# Side-chain swaps in a minibinder against a SocA-like Panacea domain protein

The target is an antitoxin SocA-like Panacea domain-containing protein from Alphaproteobacteria.

Target sequence: MTARIDSVCRLICELGSWKVTNLQLQKILYMSQMYYMGKSGGTPLVDARFEAWDYGPVEPSVYRKVNMFGANPIRDVFIDSRPFKDDDPRRFAIGEVCSALLPLRPGALVDITHDSKGAWAKHYVPGVRGIPIPDADILAEYYSRDAR

Starting binder: MTREDYERFAEETRERARRASFEGKKRIHREVVRILFRLLEEAKRLPPGSEERRDVREAFDIMGELLDDLIWEAGLEQFIYQP

Structure prediction before any mutation:
Amino acid sequence: MTARIDSVCRLICELGSWKVTNLQLQKILYMSQMYYMGKSGGTPLVDARFEAWDYGPVEPSVYRKVNMFGANPIRDVFIDSRPFKDDDPRRFAIGEVCSALLPLRPGALVDITHDSKGAWAKHYVPGVRGIPIPDADILAEYYSRDAR
Amino acid sequence: MTREDYERFAEETRERARRASFEGKKRIHREVVRILFRLLEEAKRLPPGSEERRDVREAFDIMGELLDDLIWEAGLEQFIYQP
């Protein structure tokens, strides 16, 4: 069963002590989807429609929700959130990704998602929004990365 | 305001922004951000699951879509999303 996207986003922001920007949220959300699908044998974390944008993958509904904060830290806009139980494997997966990615500079976050053999690169067309990144390709990238 | 009122406001605002100077576009952007903060605070005060909260949530979504259009069409991505 997928989680509410507000629940995942709120948890990411909480784990980053509400010092999380739009760019950080988008990359961590995407990598959380990839990581969880890999660990769960293909079950998505969220029912999301990631798209290939110039600076990496973006979930447009989340992007539009947090645009109001500009480049500043996101404040709690995730009103449809439900807390994860402490032993939820989804909470654990999100925590692992946050631990790895929250310390990174913005450019490093973008670089991680720009793997030339990855799902974003497969679909990206410069200057074009709206090109979906299928979950199957996100999962395939996990397995490619895991084999390395 | 109704859903239709917000949709009409959004379309009129897109039109106004298309004609505005760059500084005018930034002022319009700030106006829409203020509306979004107001709607967010209103939604937080309403009971979860209520019709009123769903209506405010729809207005928030319409205004969020408007804000994205303003940023994209005006070349203002640097406000939001640059590495």
């Amino acid at each position: 069963m997928t989680a509410r996207i507000d629940s995942v986003c709120r948890l990411i922001c909480e784990l980053g002590s509400w010092k999380v920007t739009n760019l950080q949220l988008q990359k961590i959300l995407y990598m959380s989807q990839m990581y969880y699908m890999g660990k769960s044998g293909g079950t998505p974390l969220v029912d999301a429609r990631f798209e290939a944008w110039d600076y990496g993958p973006v979930e447009p509904s989340v992007y539009r929700k947090v645009n109001m904060f500009g480049a500043n830290p996101i404040r709690d806009v995730f009103i449809d959130s439900r807390p994860f139980k402490d032993d939820d494997p989804r909470r654990f997966a999100i925590g692992e990704v946050c631990s790895a990615l929250l310390p990174l500079r913005p450019g490093a976050l973008v670089d991680i998602t720009h793997d030339s053999k990855g799902a974003w690169a497969k679909h990206y067309v410069p200057g074009v929004r709206g090109i979906p990144i299928p979950d199957a390709d996100i999962l395939a990238e996990y397995y490619s990365r895991d084999a390395r | 305001m109704t859903r239709e009122d917000y949709e009409r406001f959004a379309e009129e605002t897109r039109e106004r922004a298309r004609r505005a100077s760059f500084e005018g576009k930034k002022r319009i952007h700030r106006e829409v951000v203020r509306i979004l903060f107001r709607l967010l605070e209103e939604a937080k005060r309403l009971p979860p699951g209520s019709e009123e909260r769903r209506d405010v949530r729809e207005a928030f979504d319409i205004m969020g879509e408007l804000l994205d259009d303003l940023i994209w069409e005006a070349g203002l991505e640097q406000f939001i999303y640059q590495p």

Every structure and binding outcome here is a computed prediction, not a measurement.

Step 1. If L40I and L67H are tested together, they should come out behind the running best, here the starting design. On binder helix 2, isoleucine rests against target V77 just as leucine does. On helix 3, L67 lies against target N67 and M68, whereas histidine keeps only N67. Losing M68 is a plausible cost, though the effects of the two swaps cannot be separated.

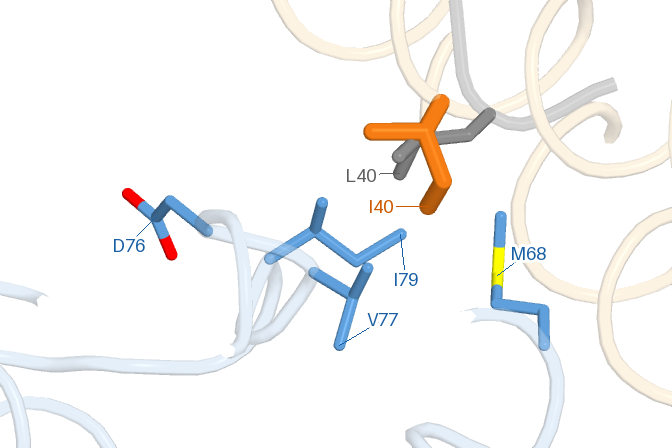
L40I beside target M68, V77 and I79, with the old side chain in gray, the new one in orange and target residues in blue. Throughout, dashed lines are the polar contacts of just the one model drawn; the text goes by what most predictions agree on, which may be fewer bonds.

Step 2. With the running best as the baseline, L40Y plus F79V is predicted to lower affinity sharply. Binder L40 sits against target V77, while F79, in the binder's C-terminal loop, only grazes target G70 and A71. The variant cannot be placed reliably, so there are no new contacts to read. Tyrosine may be too bulky beside V77, but the loop swap could also contribute.

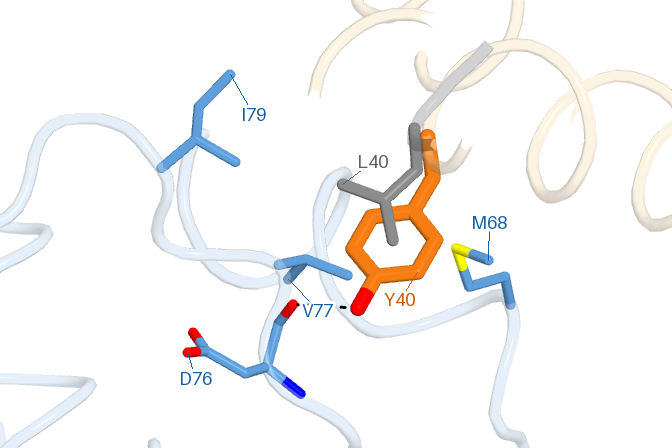
L40Y with target M68, D76, V77 and I79.

Step 3. Versus the running best, the L67Y and Y81L variant is predicted to be much the weaker binder. In the binder's loop, Y81 nestles among target N22, L23, Q26, Y55, V58 and Y63 and hydrogen bonds to target K27. Leucine offers neither ring nor hydroxyl, while tyrosine at 67 adds bulk beside target N67 and M68. Either could hurt, and the modelled complex is too uncertain to say which.

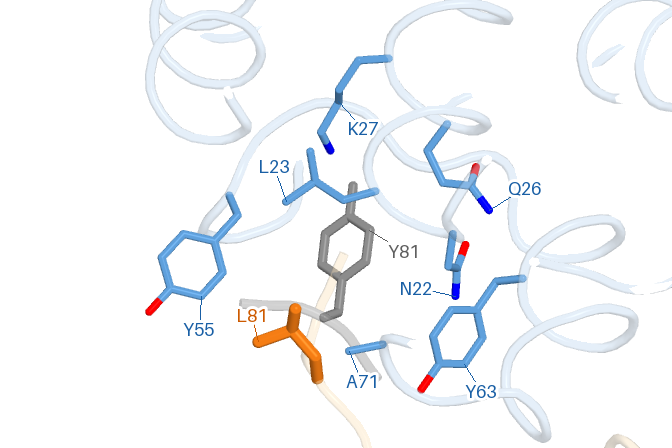
Y81L among target N22, L23, Q26, K27, Y55 and Y63.

Step 4. If L67Q and E77D are tested, they should come out ahead of the running best, and both are carried forward. Where leucine only leans on target N67 and M68, glutamine hydrogen bonds to the backbone of both and still rests against N67. The binder's loop also gains contacts, Y81 with target G70 and A71, and P83 with target N22. Neither acid at binder loop position 77 touches the target steadily, so pairing an amide with the target backbone is the likelier explanation, though it is not tested alone.

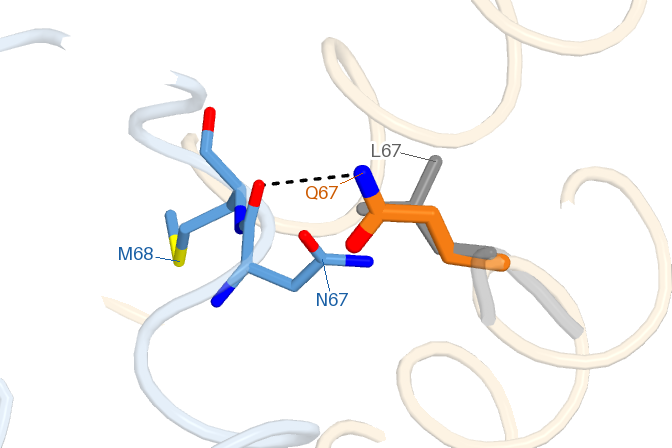
L67Q next to target N67 and M68.

Step 5. Taking the running best as the baseline, R57K with E73D raises predicted affinity, and both helix 3 swaps are kept. Lysine preserves arginine's contact with target I79 and its salt bridge to target D80, and position 73 has no lasting contact either way. The binder shifts, however: its Q78 backbone now hydrogen bonds to target Y63, its F79 settles against that ring, and its Y81 leaves target L23, G70 and A71. The gain may lie in this loop rearrangement, since the swapped residues' own contacts do not explain it.

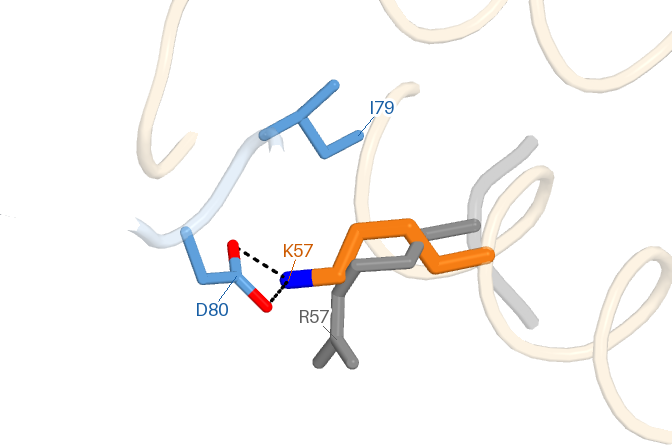
R57K with target I79 and D80.

Step 6. Against the running best, the F37W and G64K variant is expected to bind far more weakly. On helix 2, F37 covers target M68 and F69, but tryptophan meets target R75 instead. On helix 3, G64 hardly reaches target R64, whereas lysine hydrogen bonds to that residue's backbone and to target N67. The binder moves, taking its R53 and K57 out of packing contact with target I79. The new polar bonds apparently cannot repay the lost hydrophobic contacts.

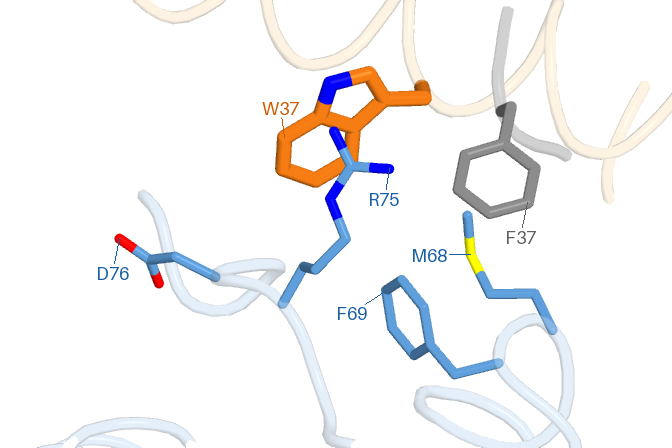
F37W near target M68, F69 and R75.

Step 7. If Q67Y and Q78M are tested, they should fall far behind the running best. Tyrosine still touches target N67 but loses glutamine's hydrogen bonds to the target backbone. In the loop, Q78 lies against target W53 and Y63 and bonds to Y63 through its backbone, while methionine finds no stable partner. The binder shifts as well, and both swaps remove interactions that could matter.

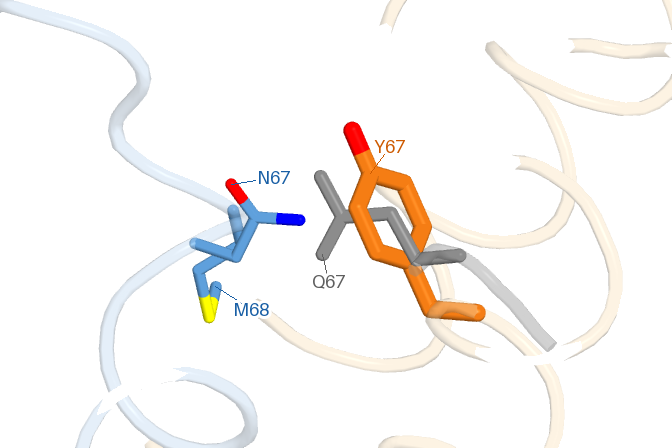
Q67Y beside target N67 and M68.

Step 8. With the running best as the baseline, Q67Y alone lowers predicted affinity steeply, so it needs no help from Q78M to do harm. This time no dependable binding geometry emerges. Presumably a rigid phenol cannot stand in for the flexible amide that reaches the backbone of target N67 and M68.

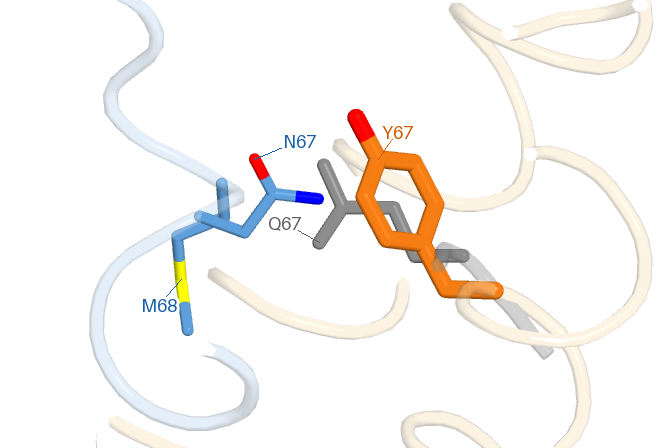
Q67Y with target N67 and M68 drawn.

Step 9. Versus the running best, the R53F variant is predicted to be a far weaker binder. On helix 3, R53 lies along target I79 and hydrogen bonds to its backbone. Phenylalanine makes no steady contact, and the binder adopts a different pose altogether. A ring might seem a good match for isoleucine, but it cannot supply that hydrogen bond, which probably helps hold the helix in register.

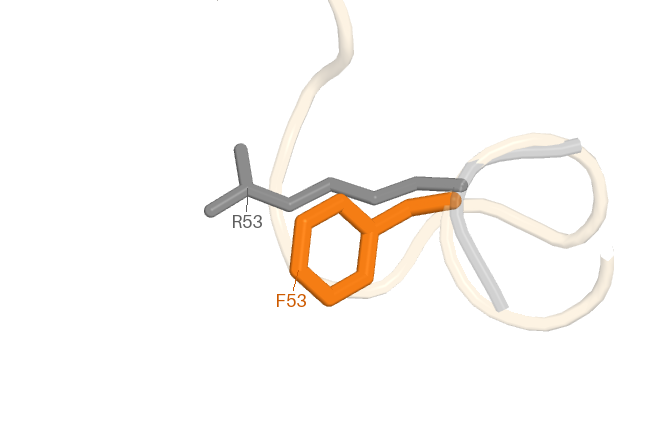
R53F, with the old binder laid onto the new pose and no target residue close enough to draw.

Step 10. If L36V and K44Y, both on helix 2, are tested, they should finish far behind the running best. Valine retains leucine's contact with target M68. Tyrosine, like lysine, touches target I79 and bonds to the backbone of target D76, and it adds hydrogen bonds to target R10 and D76. Yet the binder slides, and its F60 loses target K65 and M68 while its R53 stops packing against I79. Those losses may outweigh the local gains.

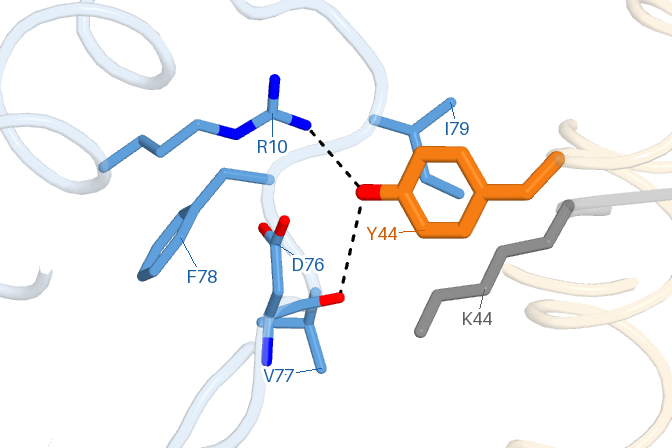
K44Y among target R10, D76, V77, F78 and I79.

Step 11. Relative to the running best, K44E greatly lowers computed affinity. Glutamate gives up lysine's hold on target I79 and the D76 backbone and forms a salt bridge with target R75. As the pose shifts, binder R53 and Q67 lose their bonds to the backbone of target I79 and N67, respectively. A carboxylate cannot donate to a backbone carbonyl, and its new partner seems to draw the binder out of place.

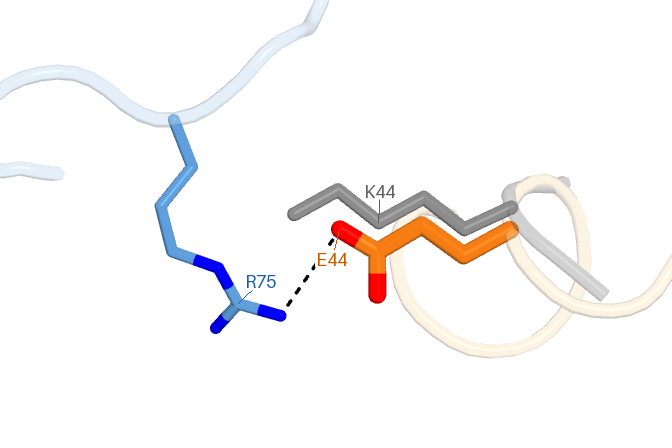
K44E with target R75, the old binder laid onto the new pose.

Step 12. Compared with the running best, the L36F and Q67L variant is expected to be much the weaker binder. Its placement is too uncertain to interpret. Returning to leucine at 67 removes the amide that bonds to the target backbone, and phenylalanine at 36 may crowd target M68. The starting design does dock with L67, which casts some suspicion on L36F without isolating it.

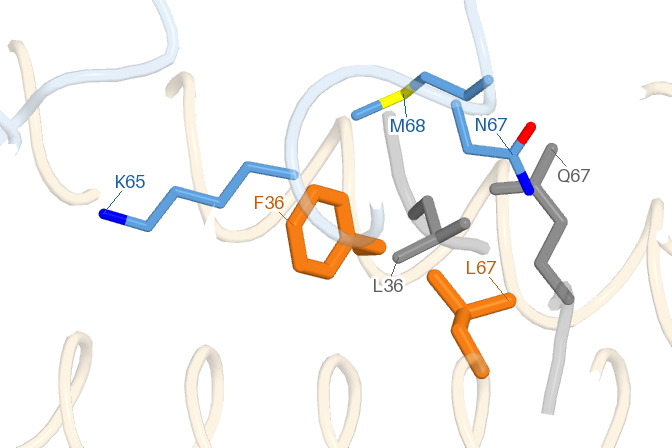
Q67L and L36F around target K65, N67 and M68.

Step 13. If F37Q and E65K are tested, they should trail the running best by a wide margin. Glutamine keeps target M68 but loses target F69, and on helix 3 lysine only brushes target R64, where glutamate rests against it. The binder shifts, and its Q78 and F79 lose interactions with target Y63. Both the missing aromatic contact and a positive charge placed near an arginine are reasonable suspects.

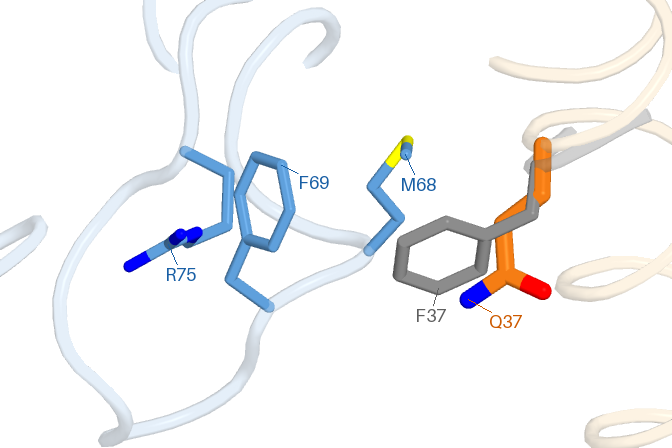
F37Q beside target M68, F69 and R75.

Step 14. With the running best as the baseline, F37R plus R53Y is predicted to cut affinity severely. The model yields no trustworthy arrangement, so only the old contacts can guide us. Arginine would bring charge to the hydrophobic patch of target M68 and F69, and tyrosine may fail to reproduce the bond from binder R53 to the backbone of target I79.

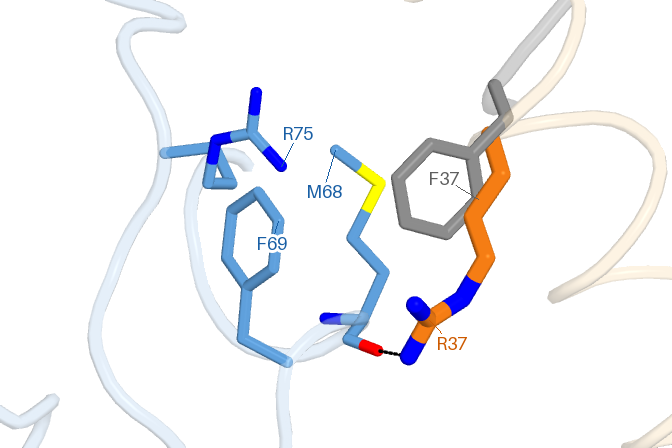
F37R with target M68, F69 and R75.

Step 15. Versus the running best, the K57N variant is predicted to be the stronger binder, and the swap is carried forward. Lysine touches target I79 and forms a salt bridge with target D80, whereas asparagine simply hydrogen bonds to D80. Binder R53 now picks up the salt bridge, although binder K44 loses its bond to the backbone of target D76. The shorter, neutral side chain plausibly lets R53 share the carboxylate without a competing positive charge.

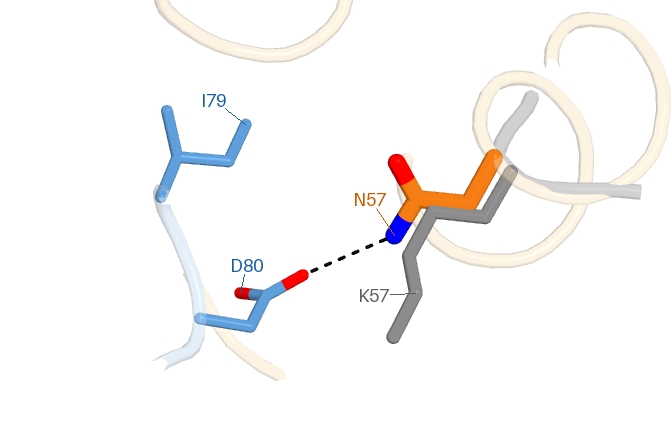
K57N next to target I79 and D80.

Step 16. If F79L is tested, it should come out behind the running best. Binder F79, peripheral at the start, by now sits among target N22, L23, Q26, Y55, V58 and Y63, the pocket first occupied by binder Y81. Leucine makes no lasting contact there. The binder shifts, bringing its W72 onto target W53 and Y63 but breaking the salt bridge between its D68 and target R64. This tyrosine-lined pocket appears to prefer a broad, flat ring.

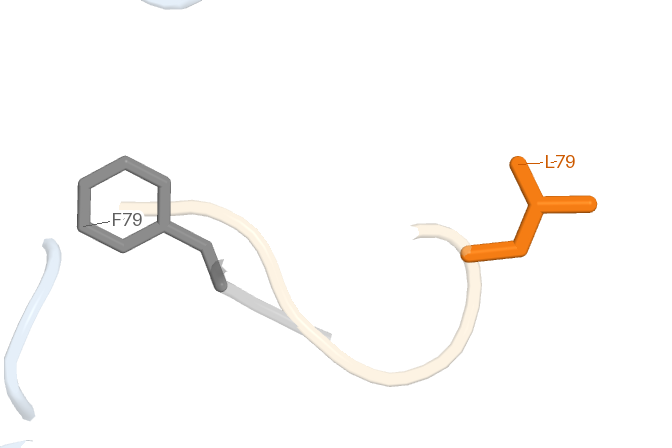
F79L, with the old binder laid onto the new pose and no target residue near enough to show.

Step 17. Set against the running best, R53K with Q67Y lowers predicted affinity by a large margin, and no reliable complex is obtained. Lysine keeps the charge but may not reach both the backbone of target I79 and the side chain of target D80, as arginine does. Q67Y is already very damaging alone in step 8, so this result says little about R53K.

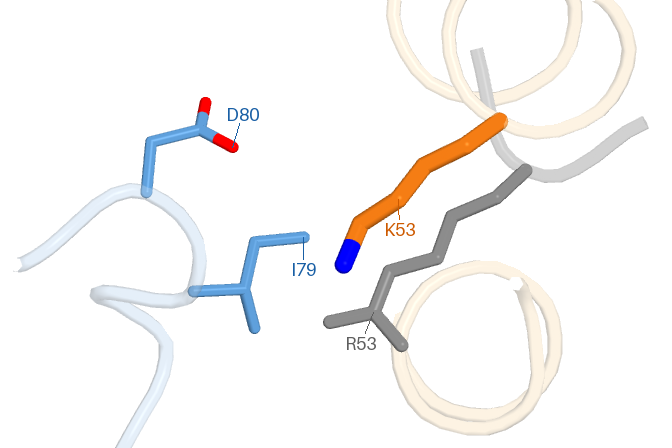
R53K beside target I79 and D80.

The best design overall is the one from step 15. It carries L67Q, E77D, E73D and R57N (by way of lysine), and it is predicted to bind far better than the starting design.

Final binder: MTREDYERFAEETRERARRASFEGKKRIHREVVRILFRLLEEAKRLPPGSEERRDVNEAFDIMGELQDDLIWDAGLDQFIYQP

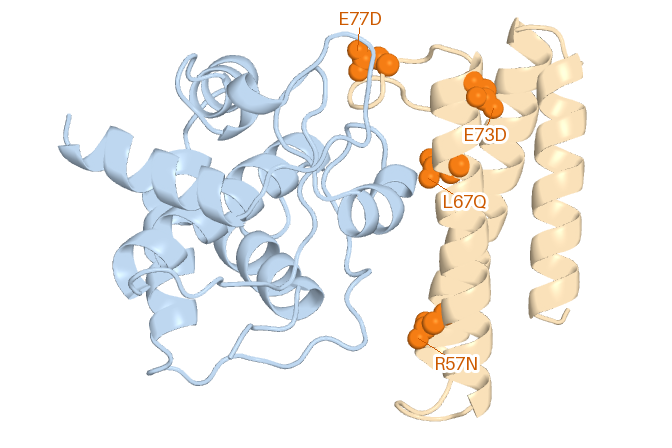
The whole final complex, with the target in pale blue, the binder in pale orange and side chains that differ from the start as orange spheres.

The predictions favor a hydrophobic center, with binder L36, F37, L40 and F60 covering target M68, F69 and V77. Phenylalanine looks best suited to 37 and leucine to 36 and 40, although every replacement there comes with a second swap and F60 is never varied. In the loop, they favor an aromatic ring, finally binder F79, in the pocket lined by target Y55 and Y63, with binder Q78 alongside on target W53 and Y63.

Around that center, they favor polar side chains matched to the target's backbone and charges: glutamine at 67 for the backbone of target N67 and M68, arginine at 53 for target I79 and D80, a short neutral amide at 57 to share D80, and lysine at 44 alongside I79. Binder D68, never swapped, pairs with target R64 and R129.

The clearest things to avoid are tyrosine at binder position 67, phenylalanine at 53, glutamate at 44 and leucine at 79, each predicted to weaken binding on its own. An added hydrogen bond or salt bridge is no assurance of a gain in these models, particularly when the binder shifts and loosens its hold on target M68 or I79.